Engineer: The target is a DSBA-like thioredoxin domain-containing protein from Actinomycetes, possibly just one domain of it.

Target sequence: MKLVYVFDAYCGWSHGFSATLRETVSRHPELPVEVVSGGLFTGGRRVPIREFGYVQGANAQIAAQTGAGFGEGYERLIADGSFVMDSEAAARGVAALRRVAPDRAVELATALQQAFYVDGLSLSDPATYRRLAEQAGLDADAVVAAFESPESAGTAADDFRRAAELGVTGFPTLLAVDGGHVVPLALGHATSDDVDRRLTAFEATRTSSSHTN

Starting minibinder: MSEQYEQFLKMLKEFLEQEKDTKGPLKVTSDQIQPDDDGGNVIINITVEREDPDGKPVFSFQLFVDDDDDDDDDLEELFELIEELVEEFNEN

Predicted structure:
Amino acid sequence: MKLVYVFDAYCGWSHGFSATLRETVSRHPELPVEVVSGGLFTGGRRVPIREFGYVQGANAQIAAQTGAGFGEGYERLIADGSFVMDSEAAARGVAALRRVAPDRAVELATALQQAFYVDGLSLSDPATYRRLAEQAGLDADAVVAAFESPESAGTAADDFRRAAELGVTGFPTLLAVDGGHVVPLALGHATSDDVDRRLTAFEATRTSSSHTN
Amino acid sequence: MSEQYEQFLKMLKEFLEQEKDTKGPLKVTSDQIQPDDDGGNVIINITVEREDPDGKPVFSFQLFVDDDDDDDDDLEELFELIEELVEEFNEN
Repeated sequence: MKLVYVFDAYCGWSHGFSATLRETVSRHPELPVEVVSGGLFTGGRRVPIREFGYVQGANAQIAAQTGAGFGEGYERLIADGSFVMDSEAAARGVAALRRVAPDRAVELATALQQAFYVDGLSLSDPATYRRLAEQAGLDADAVVAAFESPESAGTAADDFRRAAELGVTGFPTLLAVDGGHVVPLALGHATSDDVDRRLTAFEATRTSSSHTN
Repeated sequence: MSEQYEQFLKMLKEFLEQEKDTKGPLKVTSDQIQPDDDGGNVIINITVEREDPDGKPVFSFQLFVDDDDDDDDDLEELFELIEELVEEFNEN
């Protein structure tokens, strides 16, 4: 059994879900966790952030429901309004971090979202990934090289295809996967207790291998 | 309707079945958000709530709809199917 977390680095509700995800992972250290990028701001959705009139209202709702922080750097980025969120570049960044530190995928996805939602840093900028690597004690040259590599761009494209094949059209999504069986543990924000309840129910269906009621 | 949306509806149905023994009906609320004037790139905020007096929303998520290949009818059909799934589970 493994967990599959599908998110987008530029999705505010995914940022808000980070605390639930970290708590879930900490409660279940035996479960492998796969982090997959979805493509929220791709194609025609890559427009200046001012074009999304819902952003300030959504930030307030996310903060109220999840406790997630939105920092001064991000607030300045929104007030300027010219920034373009590019989920292809952000997904390449997620792929690069996964490649360099595969056992820290959840931690580094969280740090990447904080770089944007707290500090207002572009997830298209190699300097952002150098800074993240230094803060995480990773080899910064290796992280930047991975970010710039065609392999990470290819992995990002594979992530988008995989999210679509799983039927994920909204973020965040947390799935439990076992032997070809896939069940959602979260469709959007959920609490750790709700996720655990759903995981326990799924585990109970898997332990009934004798086909008894 | 695209394969992606059909897979989502299957996943949502399985999710609702996990909730069938919990108290109180669910309801769907949506806010459609259109970020530009071309009409092709829509983000939908969907909230599914339990009517439990202690309840905050059971979950909230953002769907995105890329209707470059599909028209606005697919979006309306998807939302109607989501509402129908919720109504079916509320009736059982």

Analyst: Every structure here, and every rise, fall or lack of change in affinity, is a computational estimate rather than a measurement.

Engineer: What does D31G do to the binder?

Analyst: It is predicted to be neutral. Position 31, in the binder's first strand, makes no steady target contact as aspartate or glycine, so there is probably little to lose. We keep the starting design.

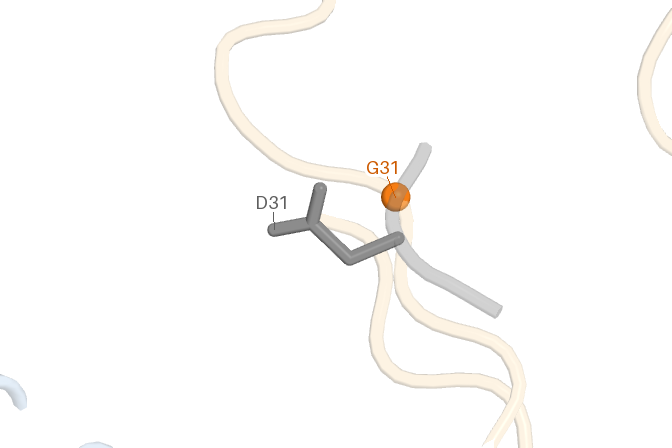
D31G, with no target residue near enough to draw; close-ups show old side chains in gray, new ones in orange and target residues in blue. In every panel, a dashed line is a polar contact in that particular model; the description keeps to bonds found in a majority of the models.

Engineer: And G39T+L85F?

Analyst: Predicted affinity increases, making this the best design so far. The new loop threonine only grazes target G44, and position 85, in the second helix, stays off the target. Elsewhere, binder F8 settles against target V168 and G170. The benefit may be indirect, and neither mutation can be credited alone.

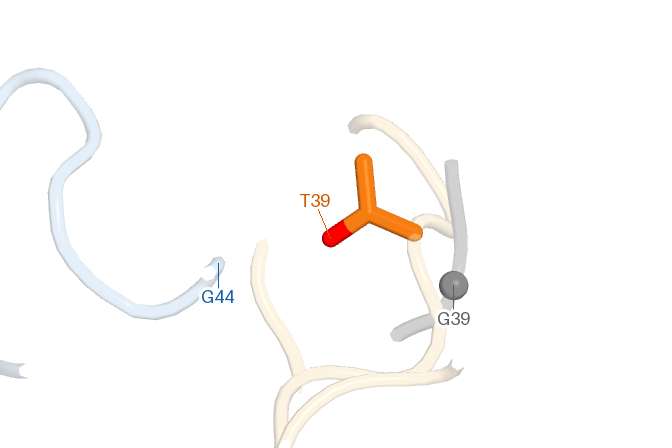
G39T beside target G44, with the old binder overlaid on the new pose.

Engineer: With those in place, what about I43V?

Analyst: Predicted binding is much weaker. From the binder's second strand, isoleucine rests against target F41, R45 and F52, while valine only brushes that patch. Being one carbon shorter, it probably cannot fill the space. I43 stays.

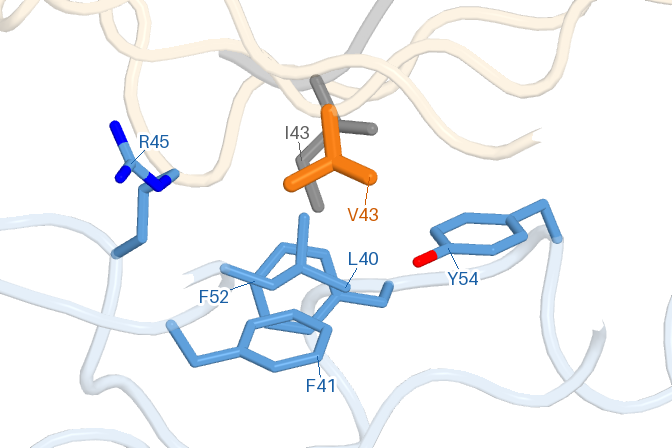
I43V with target L40, F41, R45, F52 and Y54.

Engineer: How does L12Y+E19K fare?

Analyst: The pair is predicted to be strongly deleterious and is dropped. In the binder's first helix, L12 lies against target L187, and E19 forms salt bridges with target R197 and R198, though near the acidic D194. The mutant has no reliable pose. Lysine facing arginines could cause repulsion, but the bulkier tyrosine may contribute too.

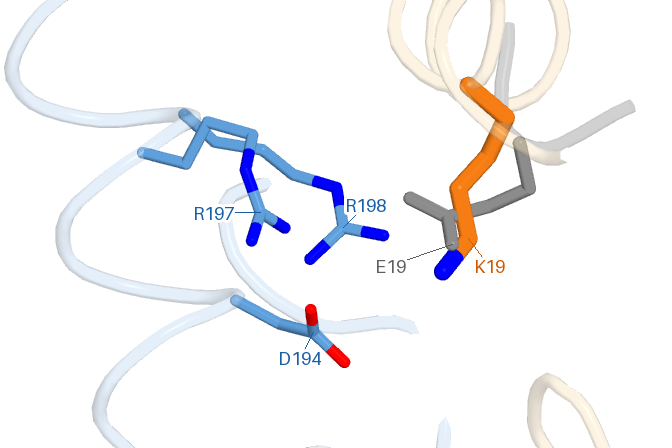
E19K with target D194, R197 and R198.

Engineer: What happens with F8Q+I33L+F59W?

Analyst: Predicted affinity falls sharply, so none is kept. Beforehand, binder F8 covers target V168, T169, G170 and L187, I33 meets target Y54, and F59, in the third strand, meets target W13, G188 and H189. The mutant cannot be placed with confidence. Trading a packed ring for polar glutamine is a plausible cost, but the three effects are inseparable.

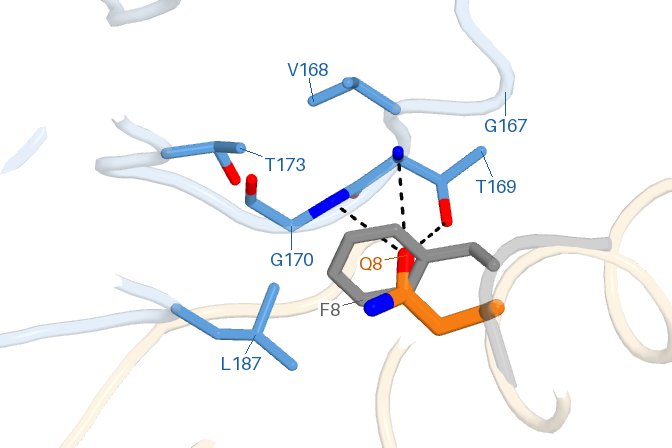
F8Q with target G167, V168, T169, G170, T173 and L187.

Engineer: And I33T by itself?

Analyst: Binding is predicted to be far weaker, and it is set aside. Threonine in this first-strand position still touches target Y54 and adds F52, so the local contacts don't explain the drop. Binder F8 does lose target V168 and G170, hinting at a wider shift.

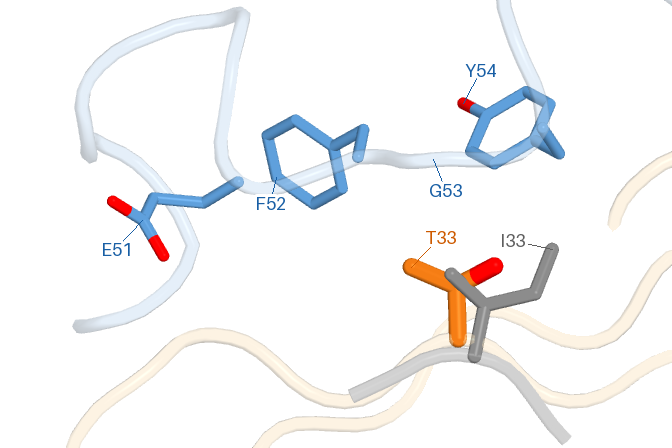
I33T with target E51, F52, G53 and Y54.

Engineer: What about I33S?

Analyst: Predicted affinity decreases, though less than with threonine. Serine touches target F52 and Y54 and hydrogen-bonds to the backbone of G53 and Y54, while binder F8 again loses V168 and G170. Both polar replacements suggest that this aromatic patch, or the binder's own fold, prefers isoleucine's hydrophobic bulk. We keep I33.

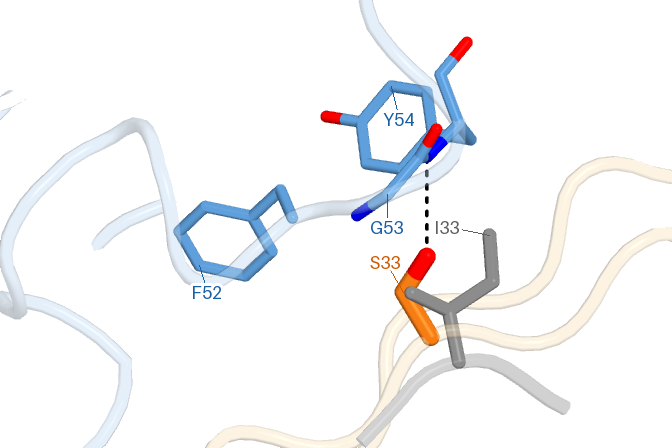
I33S with target F52, G53 and Y54.

Engineer: How does L12W compare?

Analyst: It is predicted to be deleterious, so leucine remains. Leucine sits against target L187, whereas tryptophan hardly reaches it, and binder F8 slips off target V168 and G170. A large ring may fit poorly here, which would also agree with the mutant containing L12Y.

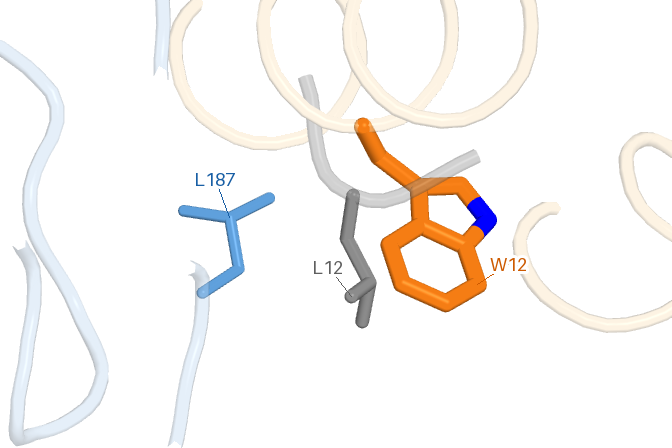
L12W beside target L187.

Engineer: What does F8Y do?

Analyst: Predicted binding is stronger, and this becomes the best design so far. The ring loses target T169 but keeps V168, G170 and L187, and the residue now hydrogen-bonds to target T173 and the G170 backbone. Tyrosine seems to suit a site offering both nonpolar surface and polar partners. Binder F15 and Q18 also gain contacts with target R198.

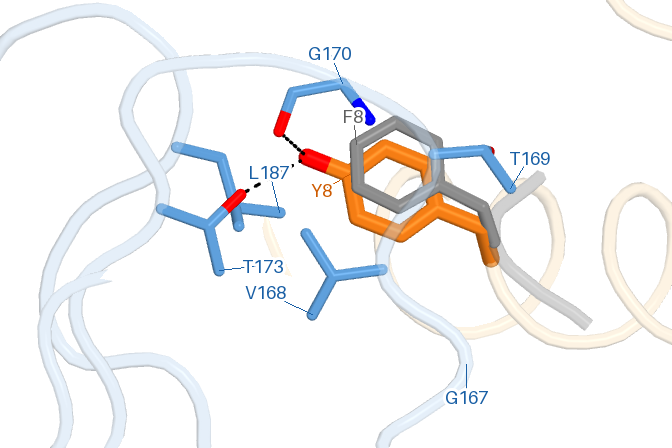
F8Y with target G167, V168, T169, G170, T173 and L187.

Engineer: Building on that, what about F15K+P35V?

Analyst: Predicted affinity drops steeply, and both are discarded. Binder F15, in the first helix, lies across target P184, A186, L187 and R198, while P35, in a loop, touches target V47 and F52. No dependable pose emerges for the mutant. Lysine would put a positive charge on a greasy patch beside an arginine, though losing proline's rigidity could also matter.

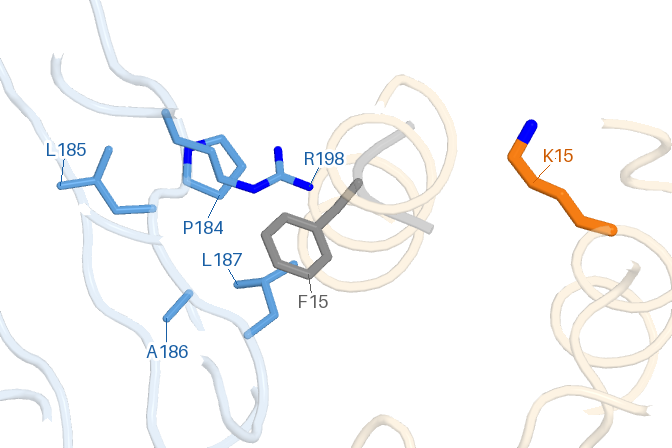
F15K with target P184, L185, A186, L187 and R198, the mutant overlaid on the earlier design's pose.

Engineer: And N41D+F61M+Q62E?

Analyst: The combination is predicted to be beneficial and is now the best design so far. Binder loop residue 41 trades contact with target G44 for a salt bridge with R45. In the third strand, M61 touches target L187 and G188, where phenylalanine touched G170 and G188. Binder E62 retains glutamine's contact with target L40 and backbone pairing with F171, adding contact with C11 and hydrogen bonds to Y54 and the G12 backbone.

The carboxylates seem well matched to these partners, but no mutation is isolated. Meanwhile, binder Y8 exchanges its hydrogen bonds to target G170 and T173 for backbone pairing with G167.

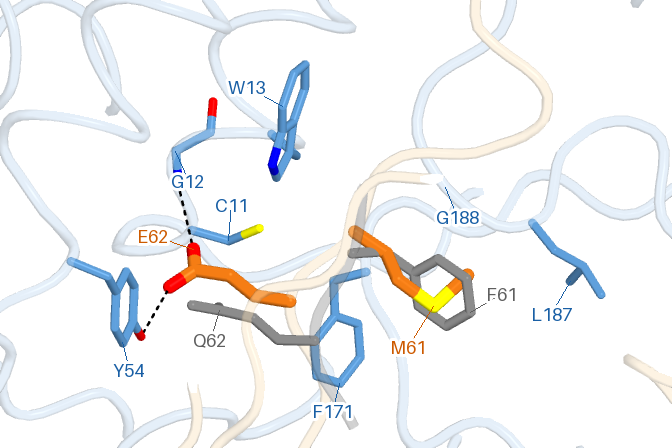
Q62E and F61M with target C11, G12, W13, Y54, F171, L187 and G188.

Engineer: From there, what does D31F+P35I give?

Analyst: Much weaker predicted binding, so we pass over it. Binder D31 by now touches target Y54, and P35 nestles against target R45, V47 and F52. Neither replacement holds a steady contact, and neighboring Q34 engages target E51, F52 and G53. The segment appears to rearrange, perhaps because proline was shaping it.

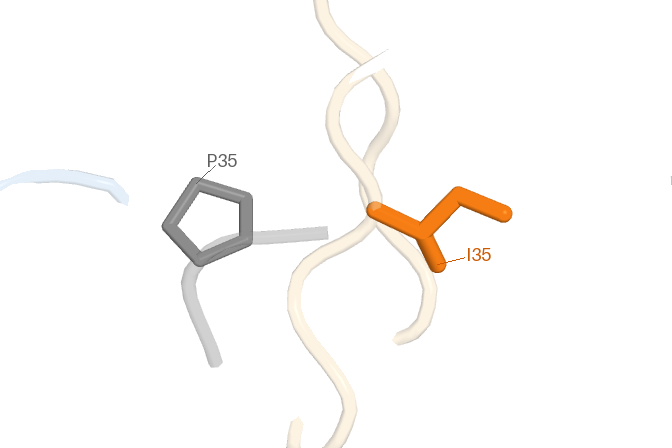
P35I, with the old binder overlaid on the new pose and no target residue near enough to draw.

Engineer: What about D31G+P57V+F64I?

Analyst: Predicted affinity decreases greatly, and the set is rejected. Binder G31 loses target Y54, while loop residue 57 goes from skimming target Q65 and H189 to resting on Q65. In the third strand, I64 keeps phenylalanine's contacts with target L40, R45 and F171 and its backbone pairing with T169, but no longer packs against T169. Binder I33 and P35 lose contacts too. The missing ring may matter, but so may glycine now that D31 has a partner.

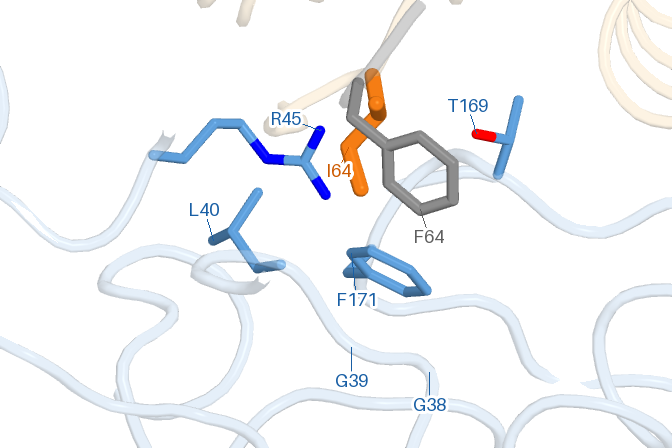
F64I with target G38, G39, L40, R45, T169 and F171.

Engineer: How about S60L+F64Q?

Analyst: This is predicted to be highly deleterious and goes no further. Binder S60 touches target W13 and pairs its backbone with H189, whereas leucine merely grazes H189. Glutamine at 64 makes only glancing contact with target L40, T169 and F171. The third strand loses backbone pairing at both positions, possibly through crowding at 60, lost hydrophobic packing at 64, or both.

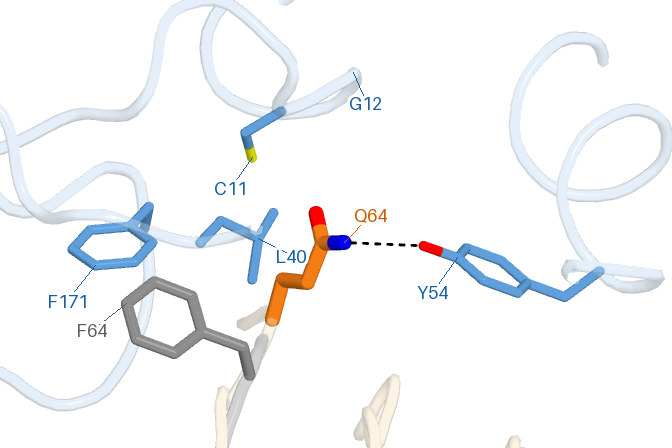
F64Q with target C11, G12, L40, Y54 and F171, the old binder overlaid on the new pose.

Engineer: And Q4S+T47I?

Analyst: Predicted binding weakens, so neither carries forward. Binder Q4, early in the first helix, touches target A164, G167 and T169 and hydrogen-bonds to the V168 backbone. The shorter serine reaches only A164. In the second strand, I47 sits more firmly against target W13 and Q61 than threonine does. Lost reach at position 4 may outweigh that, though neither mutation is seen alone.

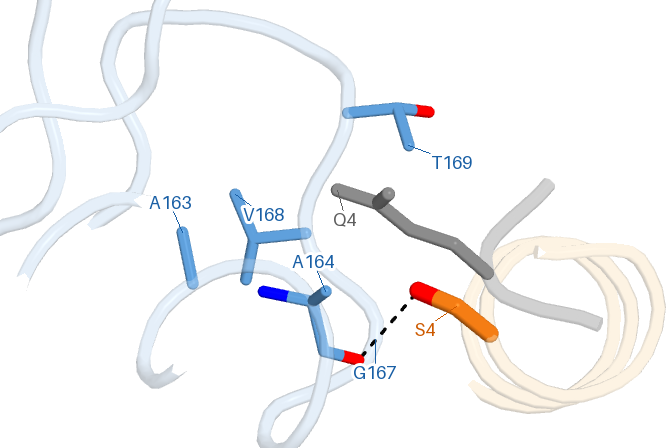
Q4S with target A163, A164, G167, V168 and T169.

Engineer: What is the result of Y8F+I43H+E62K?

Analyst: A large decrease in predicted affinity, and all three are dropped. Binder F8 only brushes the target loop that tyrosine holds at G167, V168 and G170. Binder H43 loses isoleucine's packing with target F41, R45 and F52, and K62 loses glutamate's hydrogen bonds to target G12, Y54 and F171. Reversing that charge may be costly, but all three sites loosen together.

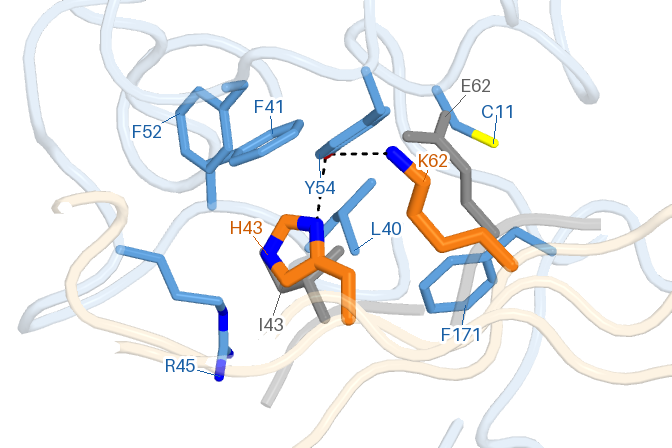
E62K and I43H with target C11, L40, F41, R45, F52, Y54 and F171.

Engineer: And Y8F+D36K+N45D?

Analyst: Binding is again predicted to be far weaker, so the best design so far stands. Phenylalanine at 8 once more makes only faint contact. Binder loop residue 36 moves from target G44 to E51. Binder D45 still touches target Y54 but lacks asparagine's hydrogen bond to W13, and binder E62 loses its bond to Y54. The new negative charge might disturb that network, although the cause is unresolved.

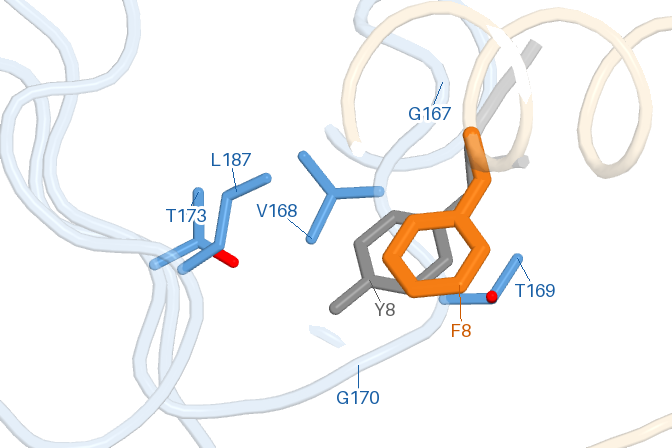
Y8F with target G167, V168, T169, G170, T173 and L187.

Engineer: What does P57V+S60G do?

Analyst: Predicted affinity increases, and both are kept. Where proline skims target Q65 and H189, valine lies against W13 and Q65 and makes a backbone hydrogen bond to Q65. Binder G60 gives up serine's contact with W13 but preserves backbone pairing with H189, and binder T47 gains a hydrogen bond to target Q61. Glycine may leave room for valine to reach W13. P57V also appears in an earlier mutant with weaker predicted binding, so its value may depend on its companions.

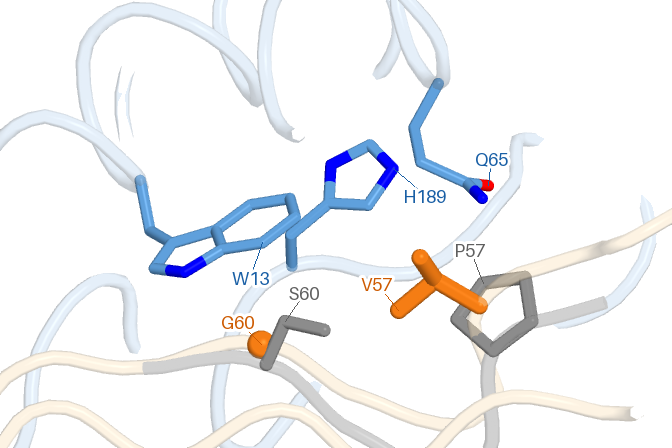
S60G and P57V with target W13, Q65 and H189.

Engineer: Which design is best overall?

Analyst: This last one, which carries F8Y+G39T+N41D+P57V+S60G+F61M+Q62E+L85F. Its predicted binding is far stronger than the starting design's, and its interface is modelled with confidence.

Final sequence: MSEQYEQYLKMLKEFLEQEKDTKGPLKVTSDQIQPDDDTGDVIINITVEREDPDGKVVFGMELFVDDDDDDDDDLEELFELIEEFVEEFNEN

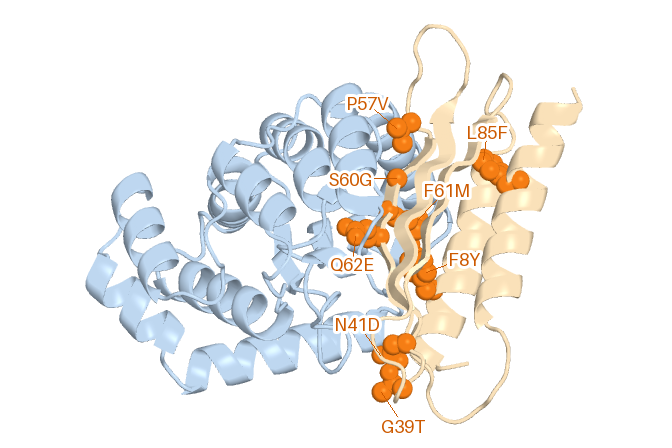
The final complex, with the target in pale blue, the binder in pale orange and side chains that differ from the start as orange spheres.

Engineer: So what does this target want from a binder?

Analyst: The predictions favor a strand that pairs its backbone with target H189, F171 and T169, through binder positions 60, 62 and 64. The favored side chains are small at 60, glutamate at 62 near target G12 and Y54, and phenylalanine at 64 against target L40 and F171.

Along the first helix, they favor a long polar residue at 4 and tyrosine at 8 for the target's G167 to G170 loop, leucine at 12 and phenylalanine at 15 around target L187, and an acid at 19 facing target R197 and R198. Around target R45 and F52, they favor isoleucines at 33 and 43, proline at 35 and aspartate at 41. Valine at 57 appears to suit target W13 and Q65.

The clearest things to avoid, from single mutations, are small polar residues at 33, valine at 43 and tryptophan at 12. Less certainly, since these come in combinations, the predictions disfavor lysine at 15, 19 or 62, bulk at 60, and giving up the proline at 35 or the ring at 64.